# Single-residue replacements in a minibinder against GDP-mannose pyrophosphatase

The target was a GDP-mannose pyrophosphatase from Rhodospirillales, possibly one domain of the full protein. The site comprised one face of a helix, the neighbouring loops and a small stretch of strand. The binder was a helical miniprotein of 84 residues. All structures and all effects on binding were computed rather than measured.

Target sequence: MPSDDPLRDRDLPPPPGGWETLARREVMKEPYLHISAETVRTGQGKVLDTWWILHFPDWVMVVPVTEAGELVLLRQWRQGVRAVSLEVPGGTLEEGETDPLATGARELLEETGYEAAELRSLGFLWPDPSRNANRCHMVLALGCRKVAEPVLEPGESIESFTVPMAEAKAMLLRGDMMSTVQATTLMRGLAELGEL

Starting binder sequence: GKKEIYQVFEKMAQRGLYSALYASLKVLHKYKSGELKGMSEEEAVEDYRREFDEHVTDPKEREEAKGLAEEFIEAFRKFVREQR

Co-folded model of the target and the binder:
């Protein structure tokens, strides 16, 4: 968390105070689902008995640009919304992984068969900071070449494709990417490339 | 195992040895896809050495990465044996 208020030079009221965790209990800890409940004291001093926190591993999302200047995107079934989602490649950091660039390279190869000539960090964001404790790391992958067929997990219903840069920008701007973290990742990638 | 392989990937990435990382990722991918099916362990290791030589053309990166390449080979052998 930044220690500095970016608005400190504005004539604004002080920022809200932080909360204090008084107690924490595990409610559910299963494969793919880890929920705790906290007893908290809010910044106003009120004690709330149950504040739900969802624990996910960190995520990595990759904006892959081919040698020809096209983007590699995915169509993926998302059971939570029961729809096909337009996405960038990505996945979670697994046990033993702490470097989002290495994880991004692995996920890109696994889901699309592409290998990048260069990887750059685009930073991270919080997917849902009110309840989720994880980060979504974003990666720009340049000079991508297809070197293999994808190797997908049983829970992955993924179809990759390439689009020209201008078409990817148009898809983004008209709202075709329905996931906030997916859309934001593409936005940062396009901005880094000077395309926004 | 798989964790040991990922730890080698991380060391390569942290040192900026991306050509070595991609050679290693590609061989693991070939194994998972079945492309190395029918190869002996030594043949698969030799395929990695060819991928390493093909990917890692910068002499400085090659010299810096060769110890990690041997670590990858050791971890990969263990991973393959665990999948029997």
């Amino acid at each position: 968390m930044p220690s500095d208020d970016p608005l400190r030079d504005r004539d604004l009221p002080p920022p809200p105070g932080g909360w204090e965790t008084l107690a924490r209990r595990e409610v559910m800890k299963e494969p793919y689902l880890h929920i705790s409940a906290e007893t908290v004291r809010t910044g106003q001093g009120k004690v709330l008995d149950t504040w739900w926190i969802l624990h996910f591993p960190d995520w990595v999302m990759v904006v892959p640009v081919t040698e020809a200047g096209e983007l590699v995107l995915l169509r993926q079934w998302r059971q939570g919304v029961r729809a096909v989602s337009l996405e960038v490649p990505g996945g979670t950091l697994e046990e033993g992984e702490t470097d989002p660039l290495a994880t991004g390279a692995r996920e890109l190869l696994e889901e699309t068969g592409y290998e990048a000539a260069e990887l750059r960090s685009l930073g991270f964001l919080w997917p849902d900071p009110s309840r989720n404790a994880n980060r979504c790391h974003m990666v720009l992958a340049l000079g991508c070449r297809k070197v293999a067929e994808p190797v997908l997990e049983p829970g992955e219903s993924i179809e990759s494709f390439t689009v020209p840069m201008a078409e990817a920008k148009a898809m983004l701007l008209r709202g075709d990417m329905m996931s906030t973290v997916q859309a934001t990742t593409l936005m940062r990638g396009l901005a880094e490339l000077g395309e926004l | 195992g798989k964790k040991e392989i990922y730890q080698v990937f991380e060391k390569m990435a942290q040192r900026g040895l991306y050509s070595a990382l991609y050679a290693s990722l590609k061989v693991l991918h070939k194994y998972k896809s079945g492309e190395l099916k029918g190869m002996s362990e030594e043949e698969a290791v030799e395929d990695y050495r060819r991928e390493f030589d093909e990917h890692v053309t910068d002499p400085k990166e090659r010299e810096e990465a060769k110890g990690l390449a041997e670590e990858f080979i050791e971890a990969f052998r263990k991973f393959v044996r665990e999948q029997r």

The target helix presented Ala102, Ala105, Arg106, Leu109 and Glu110, flanked by the loops Glu94–Asp99 and Ala148–Pro154. The binder's first helix lay along the former loop, while its second crossed the target helix and reached the latter. Each candidate carried one replacement in the binder and was compared with the parent, the best design up to that point.

## Candidate 1: p.Ser33Val

Binder Ser33, in the second helix, only grazed target Val151. With p.Ser33Val in place, predicted binding was about the same as for the parent. The valine rested against Val151, but binder His29 lost contact with target Pro150, so a small hydrophobic gain may have been offset. The replacement was not kept.

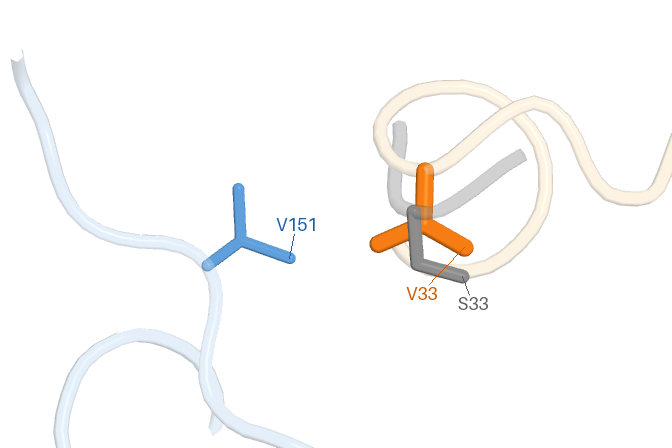
p.Ser33Val beside target Val151, with the old side chain in gray, the new one in orange and target residues in blue. The close-ups each come from a single predicted structure, whose polar contacts are dashed; the description keeps to bonds found in a majority of the models.

## Candidate 2: p.Leu25Gln

Binder Leu25, in the middle of the second helix, lay against target Ala105 and Arg106. The p.Leu25Gln replacement rendered the binder less sticky toward the target in the prediction. The complex could not be modelled reliably, leaving the new contacts unknown. A polar amide was probably ill suited to a surface formed by a methyl group and the aliphatic stem of an arginine. Leucine was retained.

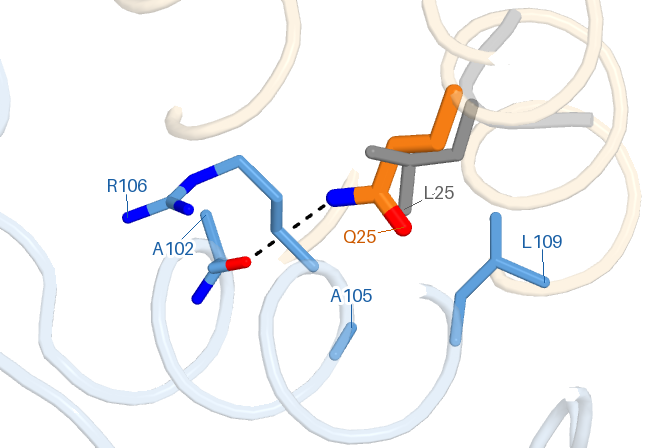
p.Leu25Gln with target Ala102, Ala105, Arg106 and Leu109.

## Candidate 3: p.Tyr6Lys

Binder Tyr6, in the first helix, contacted target Glu94, Glu97 and Arg106. When p.Tyr6Lys was introduced, predicted affinity held. The lysine formed a salt bridge with target Glu94, hydrogen-bonded to the backbone of Glu95 and lay along Gly96 and Glu97. However, the Arg106 contact disappeared and binder Lys2 lost its own bridge to Glu94, suggesting that interactions had been traded rather than added. The parent was unchanged.

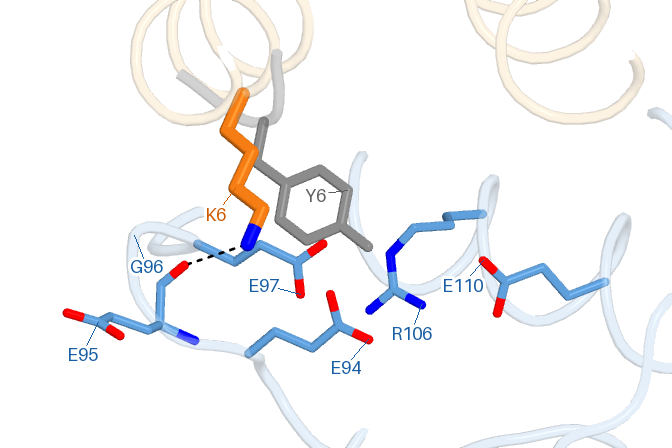
p.Tyr6Lys with target Glu94–Glu97, Arg106 and Glu110.

## Candidate 4: p.Tyr18Ser

Binder Tyr18, early in the second helix, rested on Leu119 in a target strand. Applied to this binder, p.Tyr18Ser yielded a looser predicted binder. No dependable binding arrangement emerged. Serine was probably too short and polar to cover the hydrophobic surface that the ring had reached, and it was discarded.

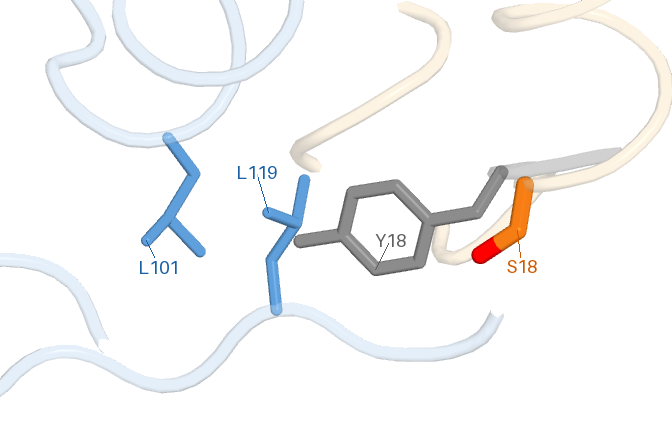
p.Tyr18Ser with target Leu101 and Leu119.

## Candidate 5: p.Tyr18Arg

The same binder tyrosine, in contact with target Leu119, was next replaced by a long, positively charged residue. By prediction, p.Tyr18Arg was probably a looser binder than the parent. Its placement on the target was again uncertain. Together with the serine result, this suggested that the position needed a broad, largely nonpolar side chain and that length alone was insufficient. Tyrosine stayed.

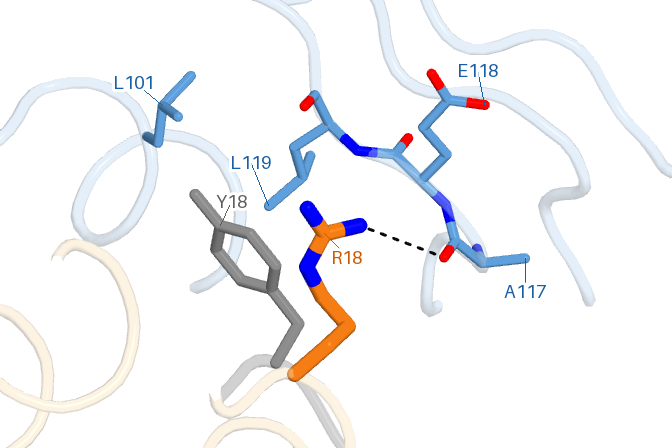
p.Tyr18Arg with target Leu101, Ala117, Glu118 and Leu119.

## Candidate 6: p.Leu21Phe

Binder Leu21, in the second helix, made marginal contact with target Ala105. With p.Leu21Phe in place, modelled binding was comparable to that of the parent. The ring covered target Ala102 and Ala105, while binder Ala13 lost Ala102, Leu25 moved from Ala105 to Leu109, and His29 lost Pro150. The larger side chain apparently took over surface that its neighbours had already covered. It was not carried forward.

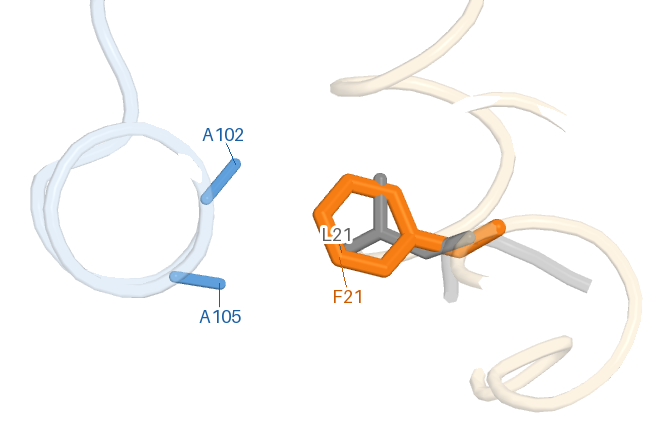
p.Leu21Phe with target Ala102 and Ala105.

## Candidate 7: p.Tyr6Arg

Binder Tyr6, lying against target Glu94, Glu97 and Arg106, was changed to arginine. The p.Tyr6Arg replacement made the binder less sticky in the model and was dropped. The complex was too uncertain for contacts to be assigned. Because lysine had been tolerated, positive charge alone could not account for the loss. The bulkier guanidinium group may have fitted poorly near target Arg106, although no contact confirmed this.

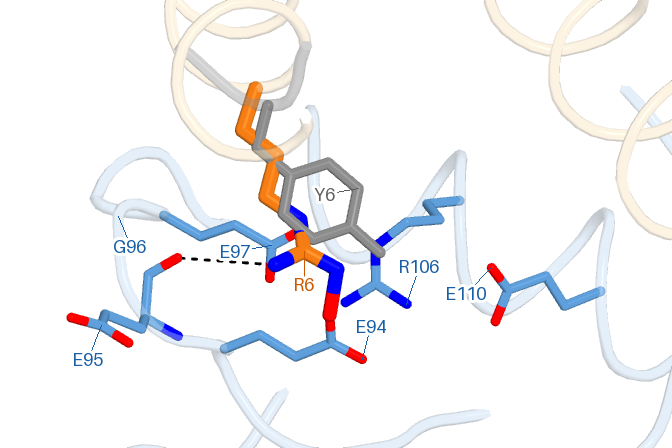
p.Tyr6Arg with target Glu94–Glu97, Arg106 and Glu110.

## Candidate 8: p.Leu21Lys

Binder Leu21, at the edge of contact with target Ala105, was changed to lysine. When p.Leu21Lys was put into the binder, predicted affinity fell. No trustworthy model of the complex resulted. Leucine and phenylalanine had both been accommodated, so the likely problem was a charged amine facing a nonpolar patch of the target. Leucine was kept.

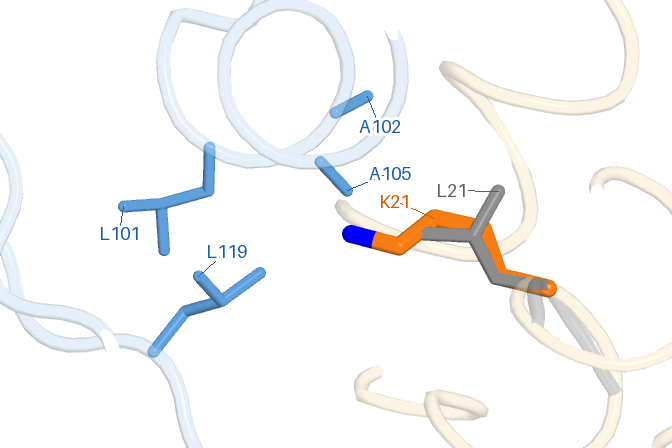
p.Leu21Lys, laid onto the parent's pose, with target Leu101, Ala102, Ala105 and Leu119.

## Candidate 9: p.Tyr6Phe

This replacement removed only the hydroxyl from binder Tyr6, the residue touching target Glu94, Glu97 and Arg106. In the prediction, p.Tyr6Phe yielded a binder equivalent to the parent. Phenylalanine preserved those contacts and also met target Gly96, so the hydroxyl appeared dispensable. The position thus accepted either ring, or lysine, but not arginine. Tyrosine remained in the parent.

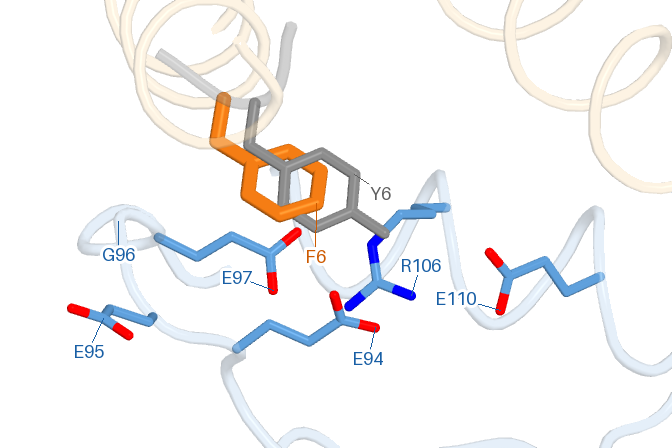
p.Tyr6Phe with target Glu94–Glu97, Arg106 and Glu110.

## Candidate 10: p.Leu28Lys

Binder Leu28, in the second helix, had no consistent contact with the target. The p.Leu28Lys candidate was predicted to bind far more tightly than the parent. The lysine itself only brushed target Glu110. Elsewhere, binder Lys32 gained a salt bridge with target Glu153 and a contact with Val151, Tyr22 gained a hydrogen bond to the backbone of Ala105, and His29 lost Pro150.

The new direct contact seemed too slight to explain so large a change. More plausibly, the added positive charge complemented the acidic region around target Glu110 and Glu153 and helped neighbouring residues settle. This candidate became the parent.

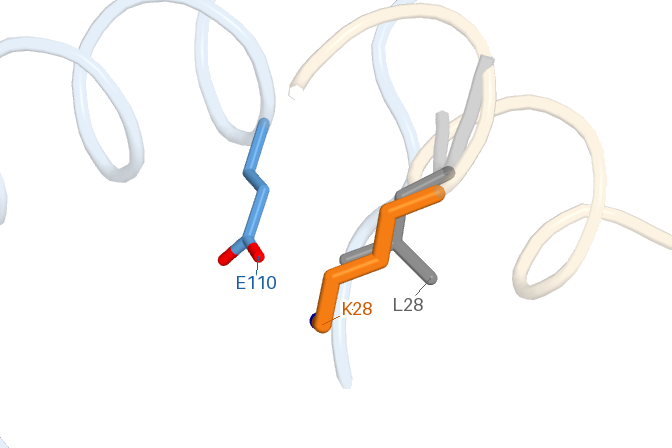
p.Leu28Lys with target Glu110.

## Candidate 11: p.Tyr22Val

In the new parent, Tyr22 of the binder's second helix contacted target Ala105, Glu115 and Ala116 and hydrogen-bonded to the Ala105 backbone. With p.Tyr22Val in place, predicted binding was weaker than for the parent. Valine retained only the Glu115 contact. Binder Tyr18 picked up target Asp99 and Leu101, and Ala13 moved from Ala102 to Asp99, but Tyr6 lost Gly96 and Glu10 no longer lay against Asp99. These adjustments apparently could not make up for the tyrosine's reach and hydrogen bond, and valine was rejected.

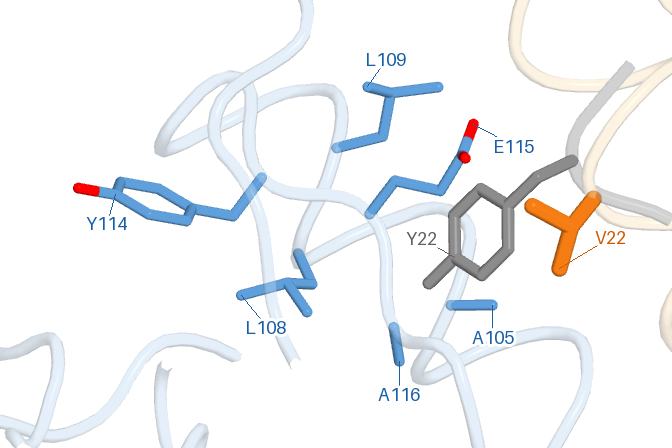
p.Tyr22Val with target Ala105, Leu108, Leu109, Tyr114, Glu115 and Ala116.

## Candidate 12: p.Gln14Tyr

Binder Gln14, late in the first helix, lightly touched target Asp99. The p.Gln14Tyr replacement rendered the binder far less sticky in the prediction. Tyrosine likewise only skimmed Asp99, and binder Lys26 lost a contact with target Val147. These small differences did not explain the size of the loss, though a bulky, uncharged ring may have been a poor neighbour for the aspartate. It was not adopted.

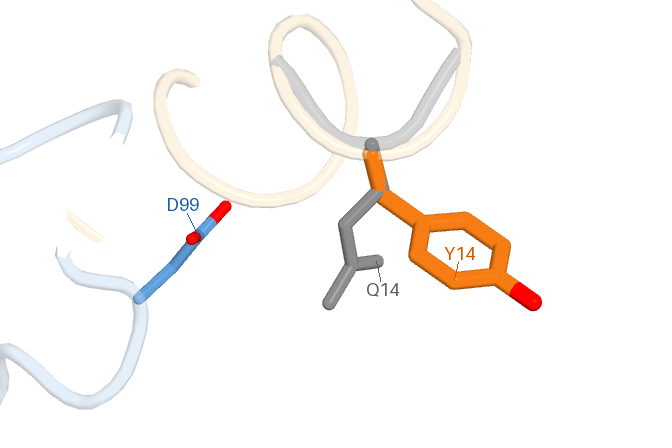
p.Gln14Tyr with target Asp99.

## Candidate 13: p.Leu25Ala

Binder Leu25, still resting on target Ala105 and Arg106, was shortened to alanine. When p.Leu25Ala was introduced, computed affinity held. The binder shifted on the target, bringing Ala25 against Glu110. Binder Lys3, Gln7 and Phe9 gained contacts with target Glu95, Gly96 and Arg106, respectively. Binder Tyr6 lost its hydrogen bond to Glu94 and its contact with Gly96, and Tyr18 left Glu118.

Repositioning may have compensated for the smaller side chain. Given the glutamine result, obtained in the earlier parent, nonpolar character seemed to matter more here than size. The parent kept its leucine.

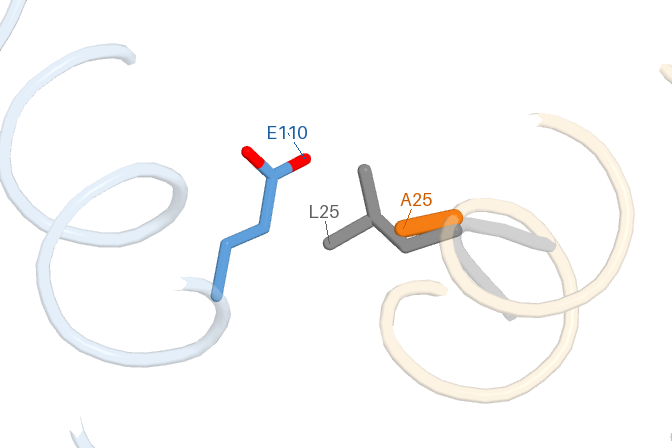
p.Leu25Ala with target Glu110, the parent being laid onto the new pose.

## Candidate 14: p.Lys28Glu

Binder Lys28, in slight contact with target Glu110, was given the opposite charge. Applied to the parent, p.Lys28Glu yielded a far looser predicted binder. The model found no settled position for it on the target. Repulsion from Glu110 and nearby glutamates was the likely cause, consistent with the predicted order of lysine, then leucine, then glutamate at this position. Lysine was retained.

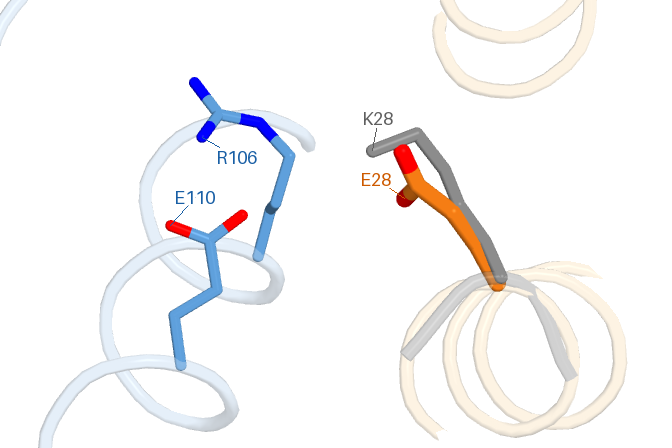
p.Lys28Glu with target Arg106 and Glu110.

## Candidate 15: p.Gln14Lys

Binder Gln14, at the fringe of target Asp99, was changed to lysine. By prediction, p.Gln14Lys was a far tighter binder than the parent. The lysine made only light contact with target Asp99 and Ala102, and the binder shifted. Binder Lys3, Gln7 and Phe9 engaged target Glu95, Gly96 and Arg106, while Tyr6 lost its Glu94 hydrogen bond and Gly96 contact, and Tyr18 left Glu118.

The same gains and losses had accompanied p.Leu25Ala without benefit, so they did not explain the improvement by themselves. Attraction between a flexible cation and the acidic loop around Asp99 was a plausible contributor, and tyrosine would have offered no such attraction. The replacement was kept.

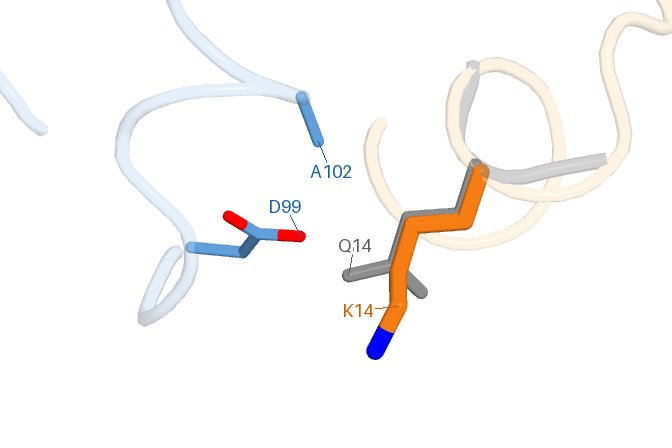
p.Gln14Lys with target Asp99 and Ala102, the parent being laid onto the new pose.

## The design with p.Gln14Lys and p.Leu28Lys

Candidate 15 was the best design overall. It was predicted to bind far more strongly than the starting binder, and its interface was modelled with confidence.

Final binder sequence: GKKEIYQVFEKMAKRGLYSALYASLKVKHKYKSGELKGMSEEEAVEDYRREFDEHVTDPKEREEAKGLAEEFIEAFRKFVREQR

The binder's second helix sat differently than at the start. Tyr18 now lay on target Ala105 and Glu115, and Tyr22 met Leu109, Ala148 and Val151 while hydrogen-bonding to the Glu149 backbone. Binder Lys28 formed a salt bridge with target Glu153.

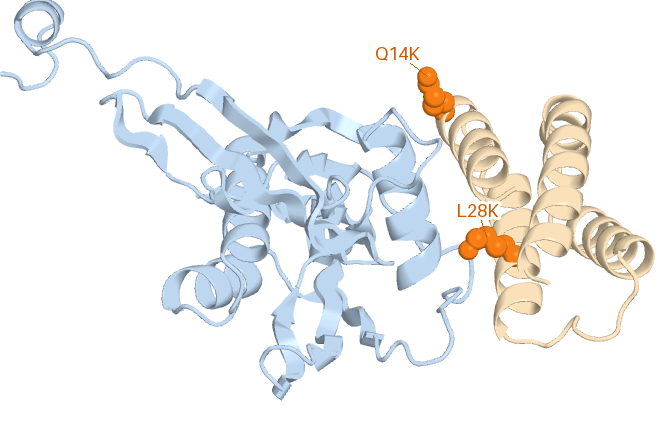
The final complex, with the target in pale blue, the binder in pale orange and the side chains that differ from the start as orange spheres.

## What the predictions favored for this target

The predictions favored a nonpolar centre bordered by positive charge. At the centre, binder Tyr18, Leu21, Tyr22 and Leu25 covered the target helix around Ala105, Arg106 and Leu109. Tyrosine was preferred to the alternatives tried at positions 18 and 22, whereas position 21 also accepted phenylalanine and position 25 alanine. At the borders, lysine was strongly favored at binder position 14, near target Asp99, and at position 28, near Glu110 and Glu153.

Binder position 6 accepted tyrosine, phenylalanine or lysine against the target's Glu94–Glu97 stretch. Other contacts in the final model were never varied: binder Lys2 bridged to target Glu94, Glu10 hydrogen-bonded to Thr98 and the Asp99 backbone, and His29 lay along Val151–Glu153.

The predictions disfavored polar or charged replacements at binder positions 18, 21 and 25, valine at 22, arginine at 6 and, most strongly, tyrosine at 14 and glutamate at 28. Extra hydrophobic bulk at positions 21 and 33 brought no predicted benefit.